Side-chain swaps in a minibinder against TusB

The target was the sulfurtransferase complex subunit TusB from Endozoicomonadaceae.

Target sequence: MAILHLINKPGEPINLCQRTLTSGDGILLLEDGIYLLNSNTSLLSTLTENHSIYFLDNDHRARGTLVHVKNIIAVDYAQFVDLTICYDHVISWF

Starting binder sequence: SRRERLRRRVLAYVAAFLRILERTGSPAAAFEEFVRRTGLDPSRLSGVNPDSPYETILWIVEYLN

Predicted starting complex, target first:
Amino acid sequence: MAILHLINKPGEPINLCQRTLTSGDGILLLEDGIYLLNSNTSLLSTLTENHSIYFLDNDHRARGTLVHVKNIIAVDYAQFVDLTICYDHVISWF
Amino acid sequence: SRRERLRRRVLAYVAAFLRILERTGSPAAAFEEFVRRTGLDPSRLSGVNPDSPYETILWIVEYLN
């Protein structure tokens, strides 16, 4: 069973989500969760070793941030829909 | 395939919702207009929070799945 975890803000949500991750799970950053690409680069870089990490390109462009973490995948709305269909479950950490 | 048909149908509804969202600038207003235009029944699923466009997109996926 593979879960897609949605993170929409910095702070505790990513730390709580991290405690529940299992093999095959993915993480998707959206809205203010985009700021994790700058504030939590070490954590995200470590997580990419065993998990796919995505971000909504629209939310990234809207905020004008730089992506410093390698192997993180930009997705548009259509690709976001594809991810929600391909994973067995979606969990929102809003 | 069933998955591909689901994907195409979901994307069509999501595109319709996003066009309304772009015009209205309000996720709640866009959700209300979207359900009115499509005839989908918002009471069929519990827990819709229309303040987030991502909640509406997830609702569409669940509704059609």
């Amino acid at each position: 069973m593979a879960i897609l975890h949605l993170i929409n803000k910095p702070g505790e949500p990513i730390n709580l989500c991290q405690r529940t991750l299992t093999s095959g799970d993915g993480i998707l950053l959206l809205e203010d969760g985009i700021y994790l690409l700058n504030s939590n680069t070490s954590l995200l870089s470590t997580l990419t070793e065993n998990h796919s990490i995505y971000f909504l390109d629209n939310d990234h462009r809207a905020r004008g941030t730089l992506v410093h973490v390698k192997n993180i995948i930009a997705v548009d709305y259509a690709q976001f829909v594809d991810l929600t269909i391909c994973y067995d479950h979606v969990i929102s950490w809003f | 395939s069933r998955r591909e048909r689901l994907r195409r149908r979901v994307l069509a509804y999501v595109a319709a919702f996003l066009r309304i969202l772009e015009r209205t600038g309000s996720p709640a207003a866009a959700f209300e207009e979207f359900v009115r235009r499509t005839g989908l029944d918002p009471s069929r699923l519990s827990g819709v929070n229309p303040d987030s466009p991502y909640e509406t997109i997830l609702w569409i996926v669940e509704y059609l799945n």

All structures and binding outcomes described here were predicted by computer, not measured.

Step 1. With phenylalanine in place of Leu18 and tyrosine in place of Glu55, the binder's predicted affinity was essentially unchanged. Position 18, in helix 1, still rested against target Tyr77, and position 55, in helix 3, against target Phe94. The new rings apparently fitted without adding a net benefit, and the starting design remained the baseline.

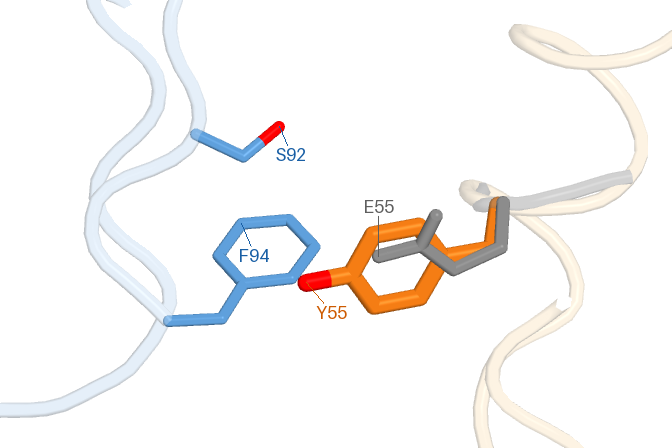
Tyrosine (orange) in place of binder Glu55 (gray), with target Ser92 and Phe94 (blue). Each close-up shows one of several predicted models, with close polar atoms joined by dashes; the discussion ignores those that don't recur across predictions.

Step 2. A binder with asparagine in place of Arg7 and alanine in place of Val61 was predicted to bind far more weakly. In helix 1, Arg7 had formed a salt bridge with target Asp82, while Val61 in helix 3 only grazed target Thr84 and Ile85. No reliable pose emerged, possibly because short, neutral asparagine could not replace the charge pair.

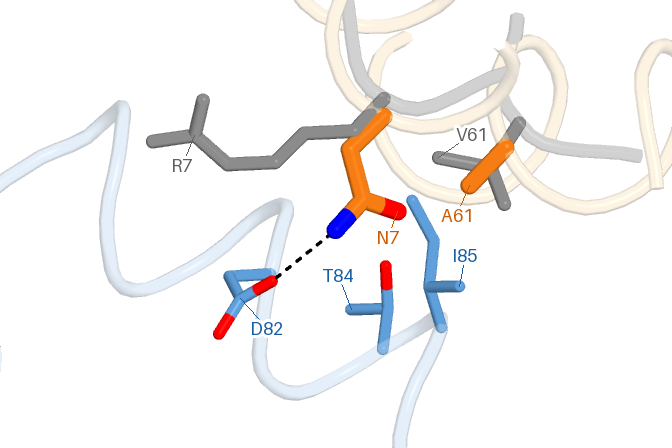
Asparagine and alanine in place of binder Arg7 and Val61, with target Asp82, Thr84 and Ile85.

Step 3. Tryptophan in place of Arg7, together with lysine in place of Tyr54, left the binder's predicted affinity far lower. From helix 3, Tyr54 had nestled among target Leu30, Glu31, Leu56, Tyr77 and Phe80 and hydrogen-bonded to target Asp59. The variant could not be placed confidently; losing this packing, the Arg7 salt bridge, or both may have been responsible.

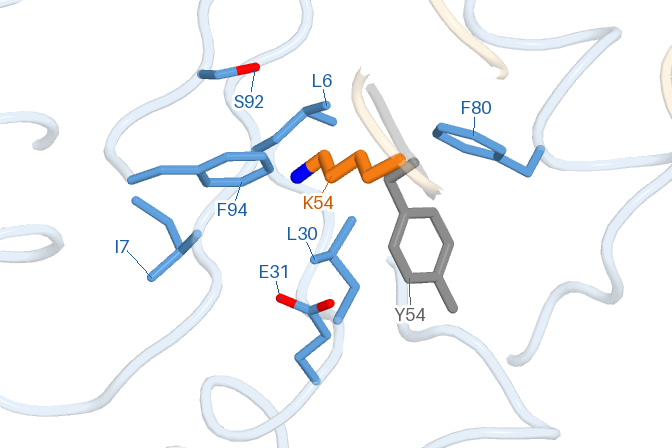
Lysine in place of binder Tyr54, overlaid on the earlier pose, with target Leu30, Glu31, Phe80 and Phe94.

Step 4. Given aspartate in place of Glu55 and methionine in place of Val61, the binder underperformed in silico. Its position on the target was uncertain. The shorter acid may have reached target Phe94 less well, or the longer methionine may have fitted poorly beside target Thr84 and Ile85.

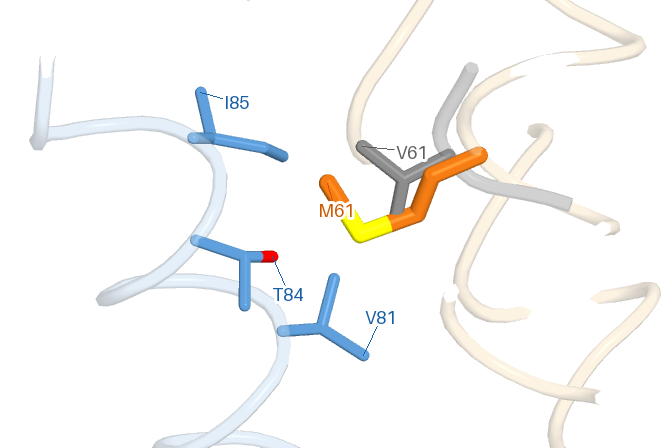
Methionine in place of binder Val61, with target Val81, Thr84 and Ile85.

Step 5. The design with arginine in place of Tyr54 and leucine in place of Glu55 was expected to be a weaker binder. Arginine might in principle have paired with target Glu31 or Asp59, and leucine might have covered target Phe94, but there was no dependable structure to support either idea.

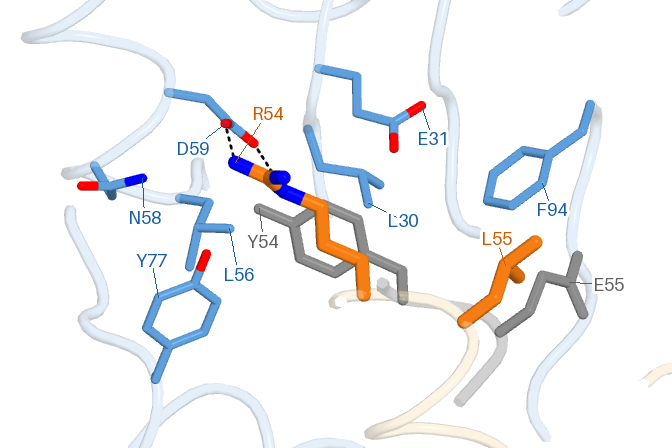
Arginine and leucine in place of binder Tyr54 and Glu55, with target Glu31, Asp59, Tyr77 and Phe94.

Step 6. With tyrosine in place of binder Arg7 and phenylalanine in place of Tyr54, predicted affinity was much lower. The swaps removed the charge that paired with target Asp82 and the hydroxyl available to target Asp59. Either loss could have mattered, and the binding geometry was unresolved.

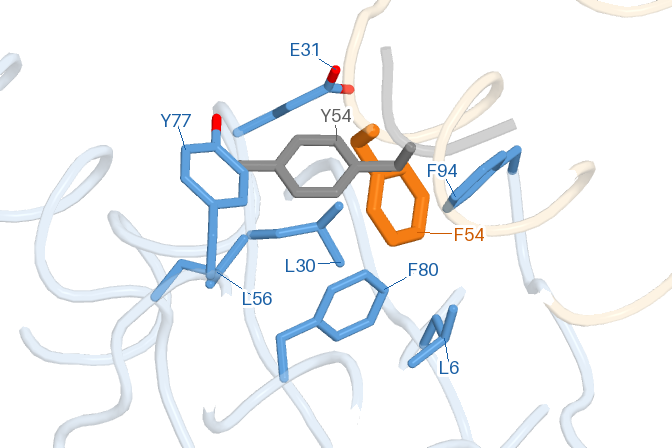
Phenylalanine in place of binder Tyr54, with target Leu30, Leu56, Tyr77 and Phe80.

Step 7. Histidine in place of Tyr13 and arginine in place of Ser46 gave a binder that outperformed the baseline in silico. Neither position 13 in helix 1 nor position 46 in a loop touched the target consistently, before or after, so contacts did not explain the gain. Both swaps entered the new baseline.

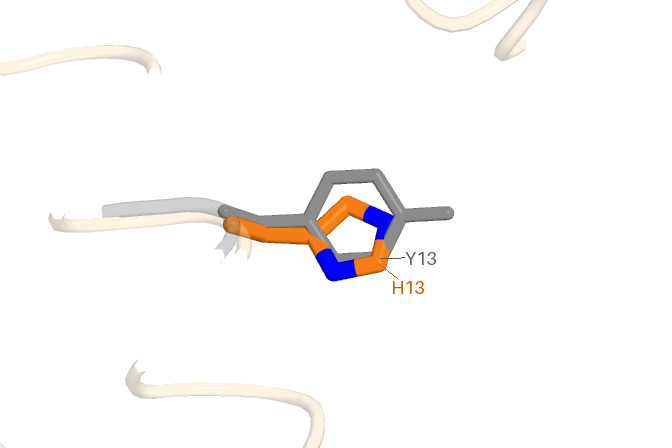
Histidine in place of binder Tyr13, with no target residue near enough to draw.

Step 8. Carrying lysine in place of Arg7 and proline in place of Val14, the binder was predicted to bind much more weakly. Its pose was unreliable. Lysine retained a positive charge for target Asp82, though with less reach and fewer hydrogen-bond donors. Val14 had only brushed target Val81, but proline there could have distorted helix 1, so lysine could not be judged separately.

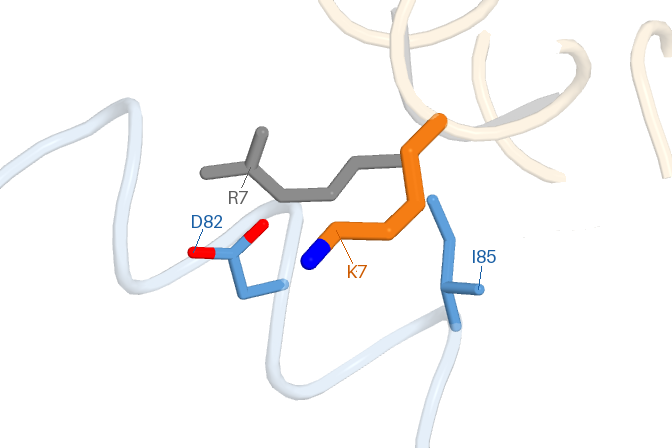
Lysine in place of binder Arg7, overlaid on the earlier pose, with target Asp82 and Ile85.

Step 9. Isoleucine in place of Leu11 and asparagine in place of Ser52 sharply lowered the binder's predicted affinity. In helix 1, Ile11 kept leucine's contacts with target Ala78 and Val81. Loop residue 52, however, traded its hydrogen bond to target Glu31 for packing against target Phe94. Binder Tyr54 gained a hydrogen bond to target Tyr77 but lost packing with target Asp59, and binder Leu58 exchanged target Phe80 for Val90, suggesting that helix 3 had settled less favorably.

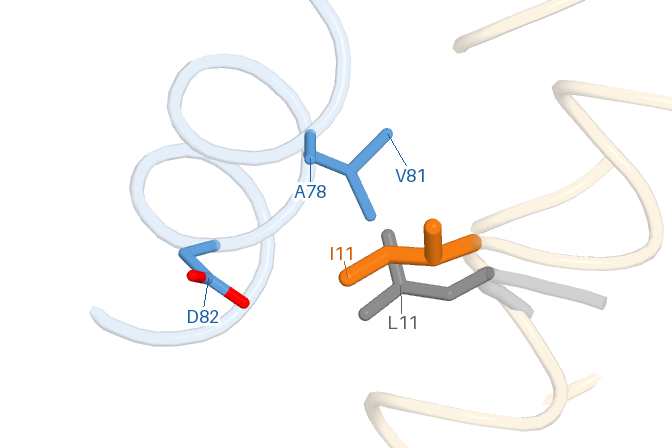
Isoleucine in place of binder Leu11, with target Ala78, Val81 and Asp82.

Step 10. Tyrosine in place of Arg7 and leucine in place of Ile57 were expected to make a weaker binder. Tyr7 hydrogen-bonded to target Asp82 and touched target Ile85, but the salt bridge was gone. In helix 3, position 57 added target Val81 to its partners Tyr77 and Phe80. Binder Val10 and Leu11 meanwhile lost their hydrophobic contacts, so the additions may have come at the expense of helix 1.

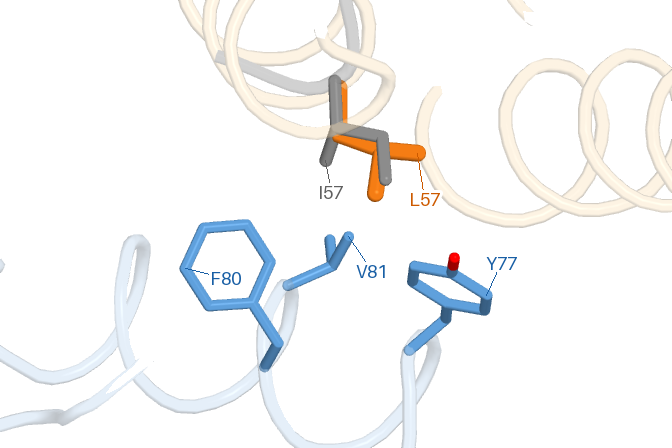
Leucine in place of binder Ile57, with target Tyr77, Phe80 and Val81.

Step 11. With tryptophan in place of Arg7 and tyrosine in place of Glu55, the binder underperformed by a wide margin in silico. Trp7 lay against target Asp82 without pairing with its charge, while Tyr55 still met target Phe94. Since Tyr55 had been tolerated in step 1, albeit in another background, the lost salt bridge was the likelier cause.

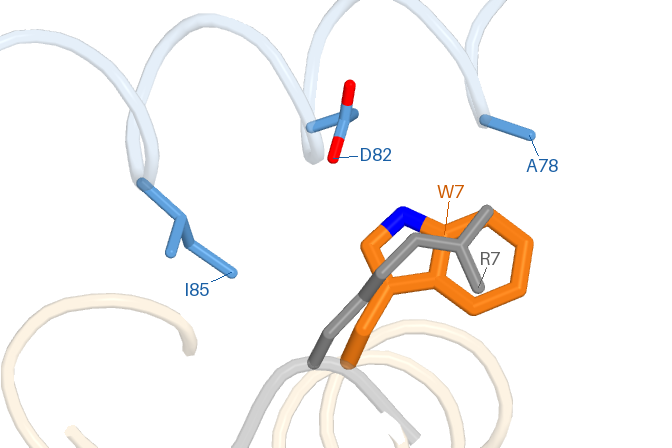
Tryptophan in place of binder Arg7, with target Ala78, Asp82 and Ile85.

Step 12. Alanine in place of Leu11 and valine in place of Ile57 produced a binder with far lower predicted affinity. Leu11 had covered target Ala78 and Val81, and Ile57 target Tyr77 and Phe80. Shortening both probably left this hydrophobic surface underpacked, although no trustworthy pose was available to confirm it.

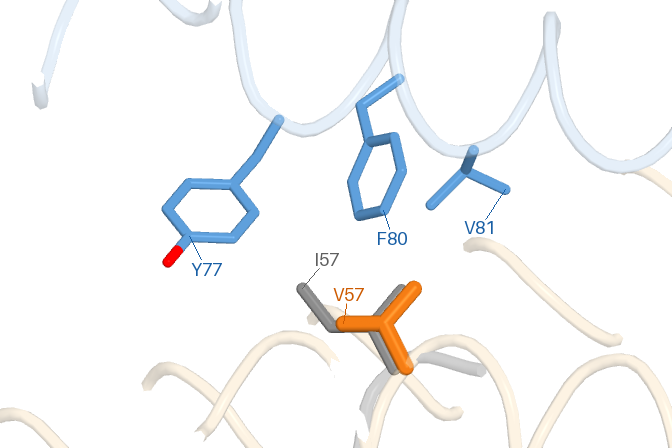
Valine in place of binder Ile57, with target Tyr77, Phe80 and Val81.

Step 13. The variant with threonine in place of Val10 and glutamate in place of Leu18 was expected to be a much weaker binder. Where Val10 had packed against target Val81, threonine only skimmed it and Ile85. Glu18 still met target Tyr77, but binder Ser52 lost its hydrogen bond to target Glu31. Together, the polar side chains seemed ill suited to this largely nonpolar patch.

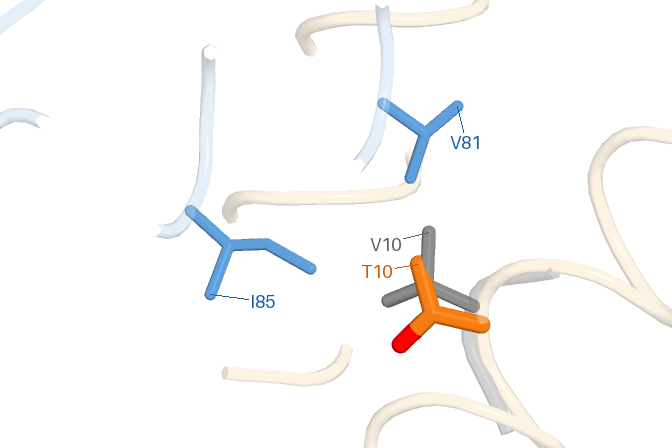
Threonine in place of binder Val10, with target Val81 and Ile85.

Step 14. With valine in place of Pro53 and glutamate in place of Tyr54, the binder was predicted to bind more tightly. At the start of helix 3, Pro53 had scarcely reached target Glu31, whereas valine packed against target Tyr77. Glu54 kept contact with target Leu30, Leu56, Tyr77 and Phe80, but lost the hydrogen bond to target Asp59 and brought a negative charge near that residue and Glu31. Valine's packing may have outweighed the repulsion, though neither swap was tested alone. Both were carried forward.

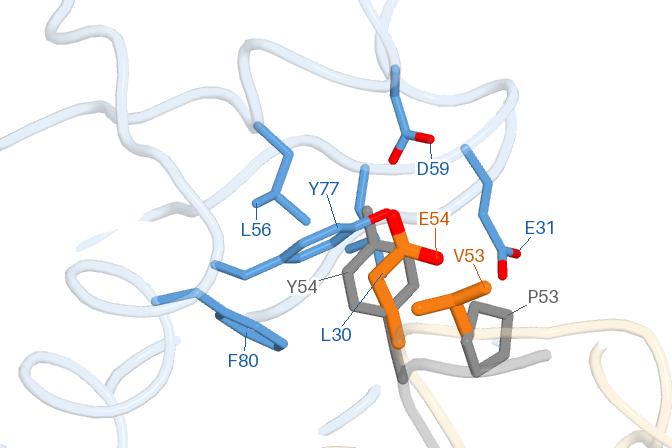
Valine and glutamate in place of binder Pro53 and Tyr54, with target Leu30, Glu31, Asp59 and Tyr77.

Step 15. Asparagine in place of Glu54 and phenylalanine in place of Glu55 made the binder's predicted affinity much lower. This was despite removing like charges near target Glu31 and Asp59, both of which now hydrogen-bonded to Asn54. Phe55 stayed against target Phe94, but position 54 packed only against target Leu30, so the new bonds may not have repaid the lost packing.

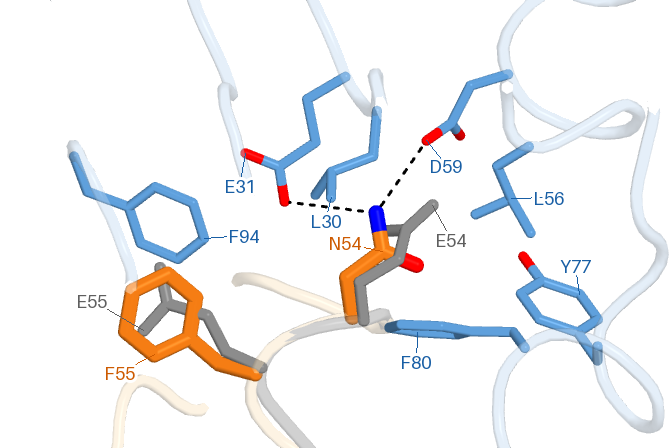
Asparagine and phenylalanine in place of binder Glu54 and Glu55, with target Leu30, Glu31, Asp59 and Phe94.

Step 16. A binder with arginine in place of Ala16 and aspartate in place of Glu54 outperformed the baseline in silico and replaced it. Position 16 in helix 1 made no lasting target contact in either form. Asp54 packed against target Leu30, Glu31 and Leu56 and hydrogen-bonded to target Tyr77, while remaining near both target acids. Binder residues 54 and 58 no longer packed against target Phe80. The new hydrogen bond may have helped, but an indirect effect of Arg16 could not be excluded.

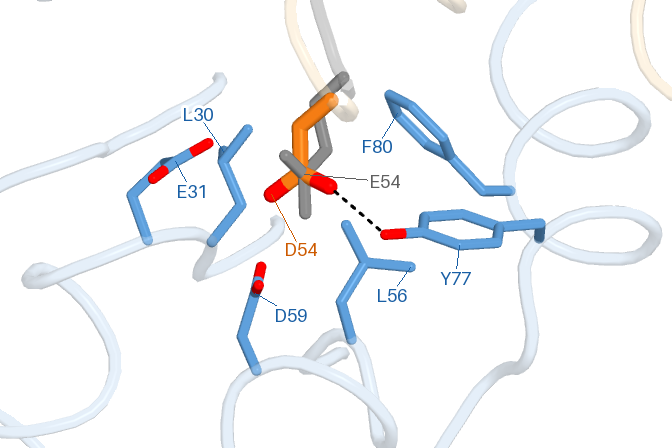
Aspartate in place of binder Glu54, with target Leu30, Glu31, Leu56, Asp59 and Tyr77.

Step 17. With isoleucine in place of Leu58 and proline in place of Val61, the binder was predicted to bind far more weakly. Leu58 had contacted target Leu6, and Val61 by now rested on target Val81. No convincing complex was obtained. Proline, lacking a backbone amide hydrogen, may have disrupted helix 3, and isoleucine's different branching may also have fitted poorly.

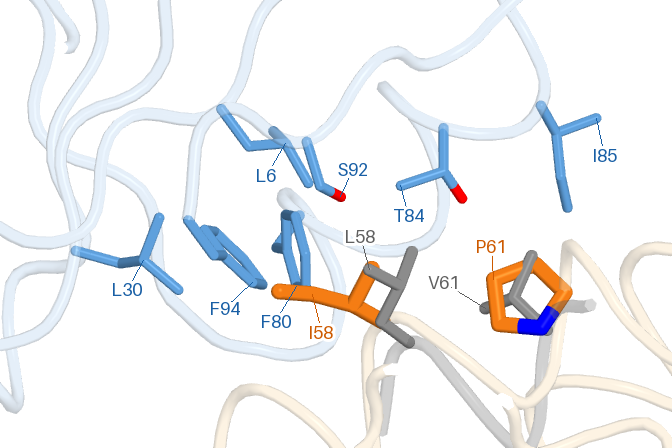
Isoleucine and proline in place of binder Leu58 and Val61, with target Leu6, Phe80, Thr84 and Ile85.

Step 18. Arginine in place of Asp54 and proline in place of Ile57 caused the binder to underperform heavily in silico. The swaps removed the aspartate bonded to target Tyr77 and the isoleucine covering target Tyr77 and Phe80. Arginine's bulk or a proline-induced distortion could have been responsible, but the pose was too uncertain to tell.

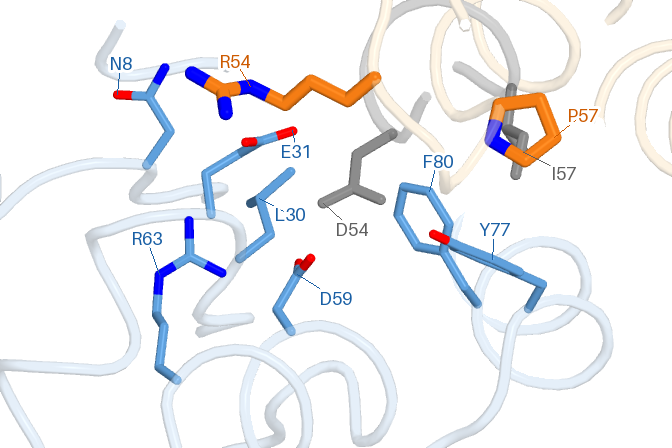
Arginine and proline in place of binder Asp54 and Ile57, overlaid on the earlier pose, with target Glu31, Asp59, Tyr77 and Phe80.

The best design came from step 16 and was predicted to bind far more tightly than the starting binder. It differed from the start by carrying His13, Arg16, Arg46, Val53 and Asp54.

Final binder sequence: SRRERLRRRVLAHVARFLRILERTGSPAAAFEEFVRRTGLDPSRLRGVNPDSVDETILWIVEYLN

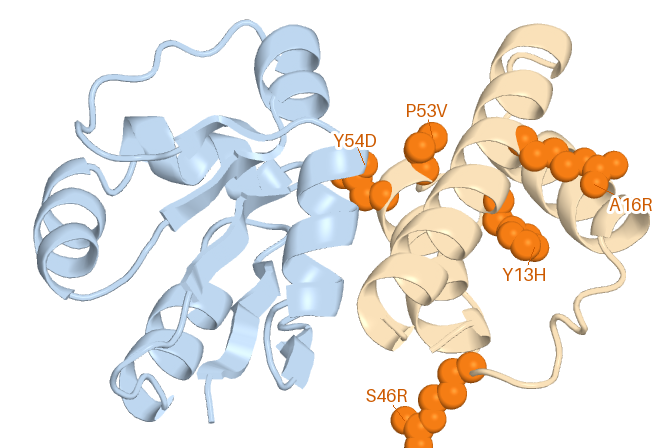
The final complex, with the target pale blue, the binder pale orange and side chains that differ from the start as orange spheres.

Overall, the predictions favored a binder that covered the target helix from Tyr77 to Ile85 with hydrophobic side chains and paired target Asp82 with arginine. In binder helix 1, this meant Arg7 supported by Leu6, Val10, Leu11 and a large nonpolar residue at position 18. Every variant lacking Arg7 had lower predicted affinity, although each carried a second swap.

Around binder helix 3, the predictions favored Ser52 hydrogen-bonded to target Glu31, nonpolar residues at 53, 57, 58 and 61, and glutamate or possibly tyrosine at 55 against target Phe94. Position 54 did best as an aspartate, alongside Val53 and Arg16, combining packing with a hydrogen bond to target Tyr77. Charge matching alone was a poor guide there, since variants with lysine or arginine underperformed in silico despite the nearby target acids. Within the limits of paired swaps, the predictions argued against giving up the salt bridge, shrinking the hydrophobic contacts or making them polar, and introducing proline within either interface helix.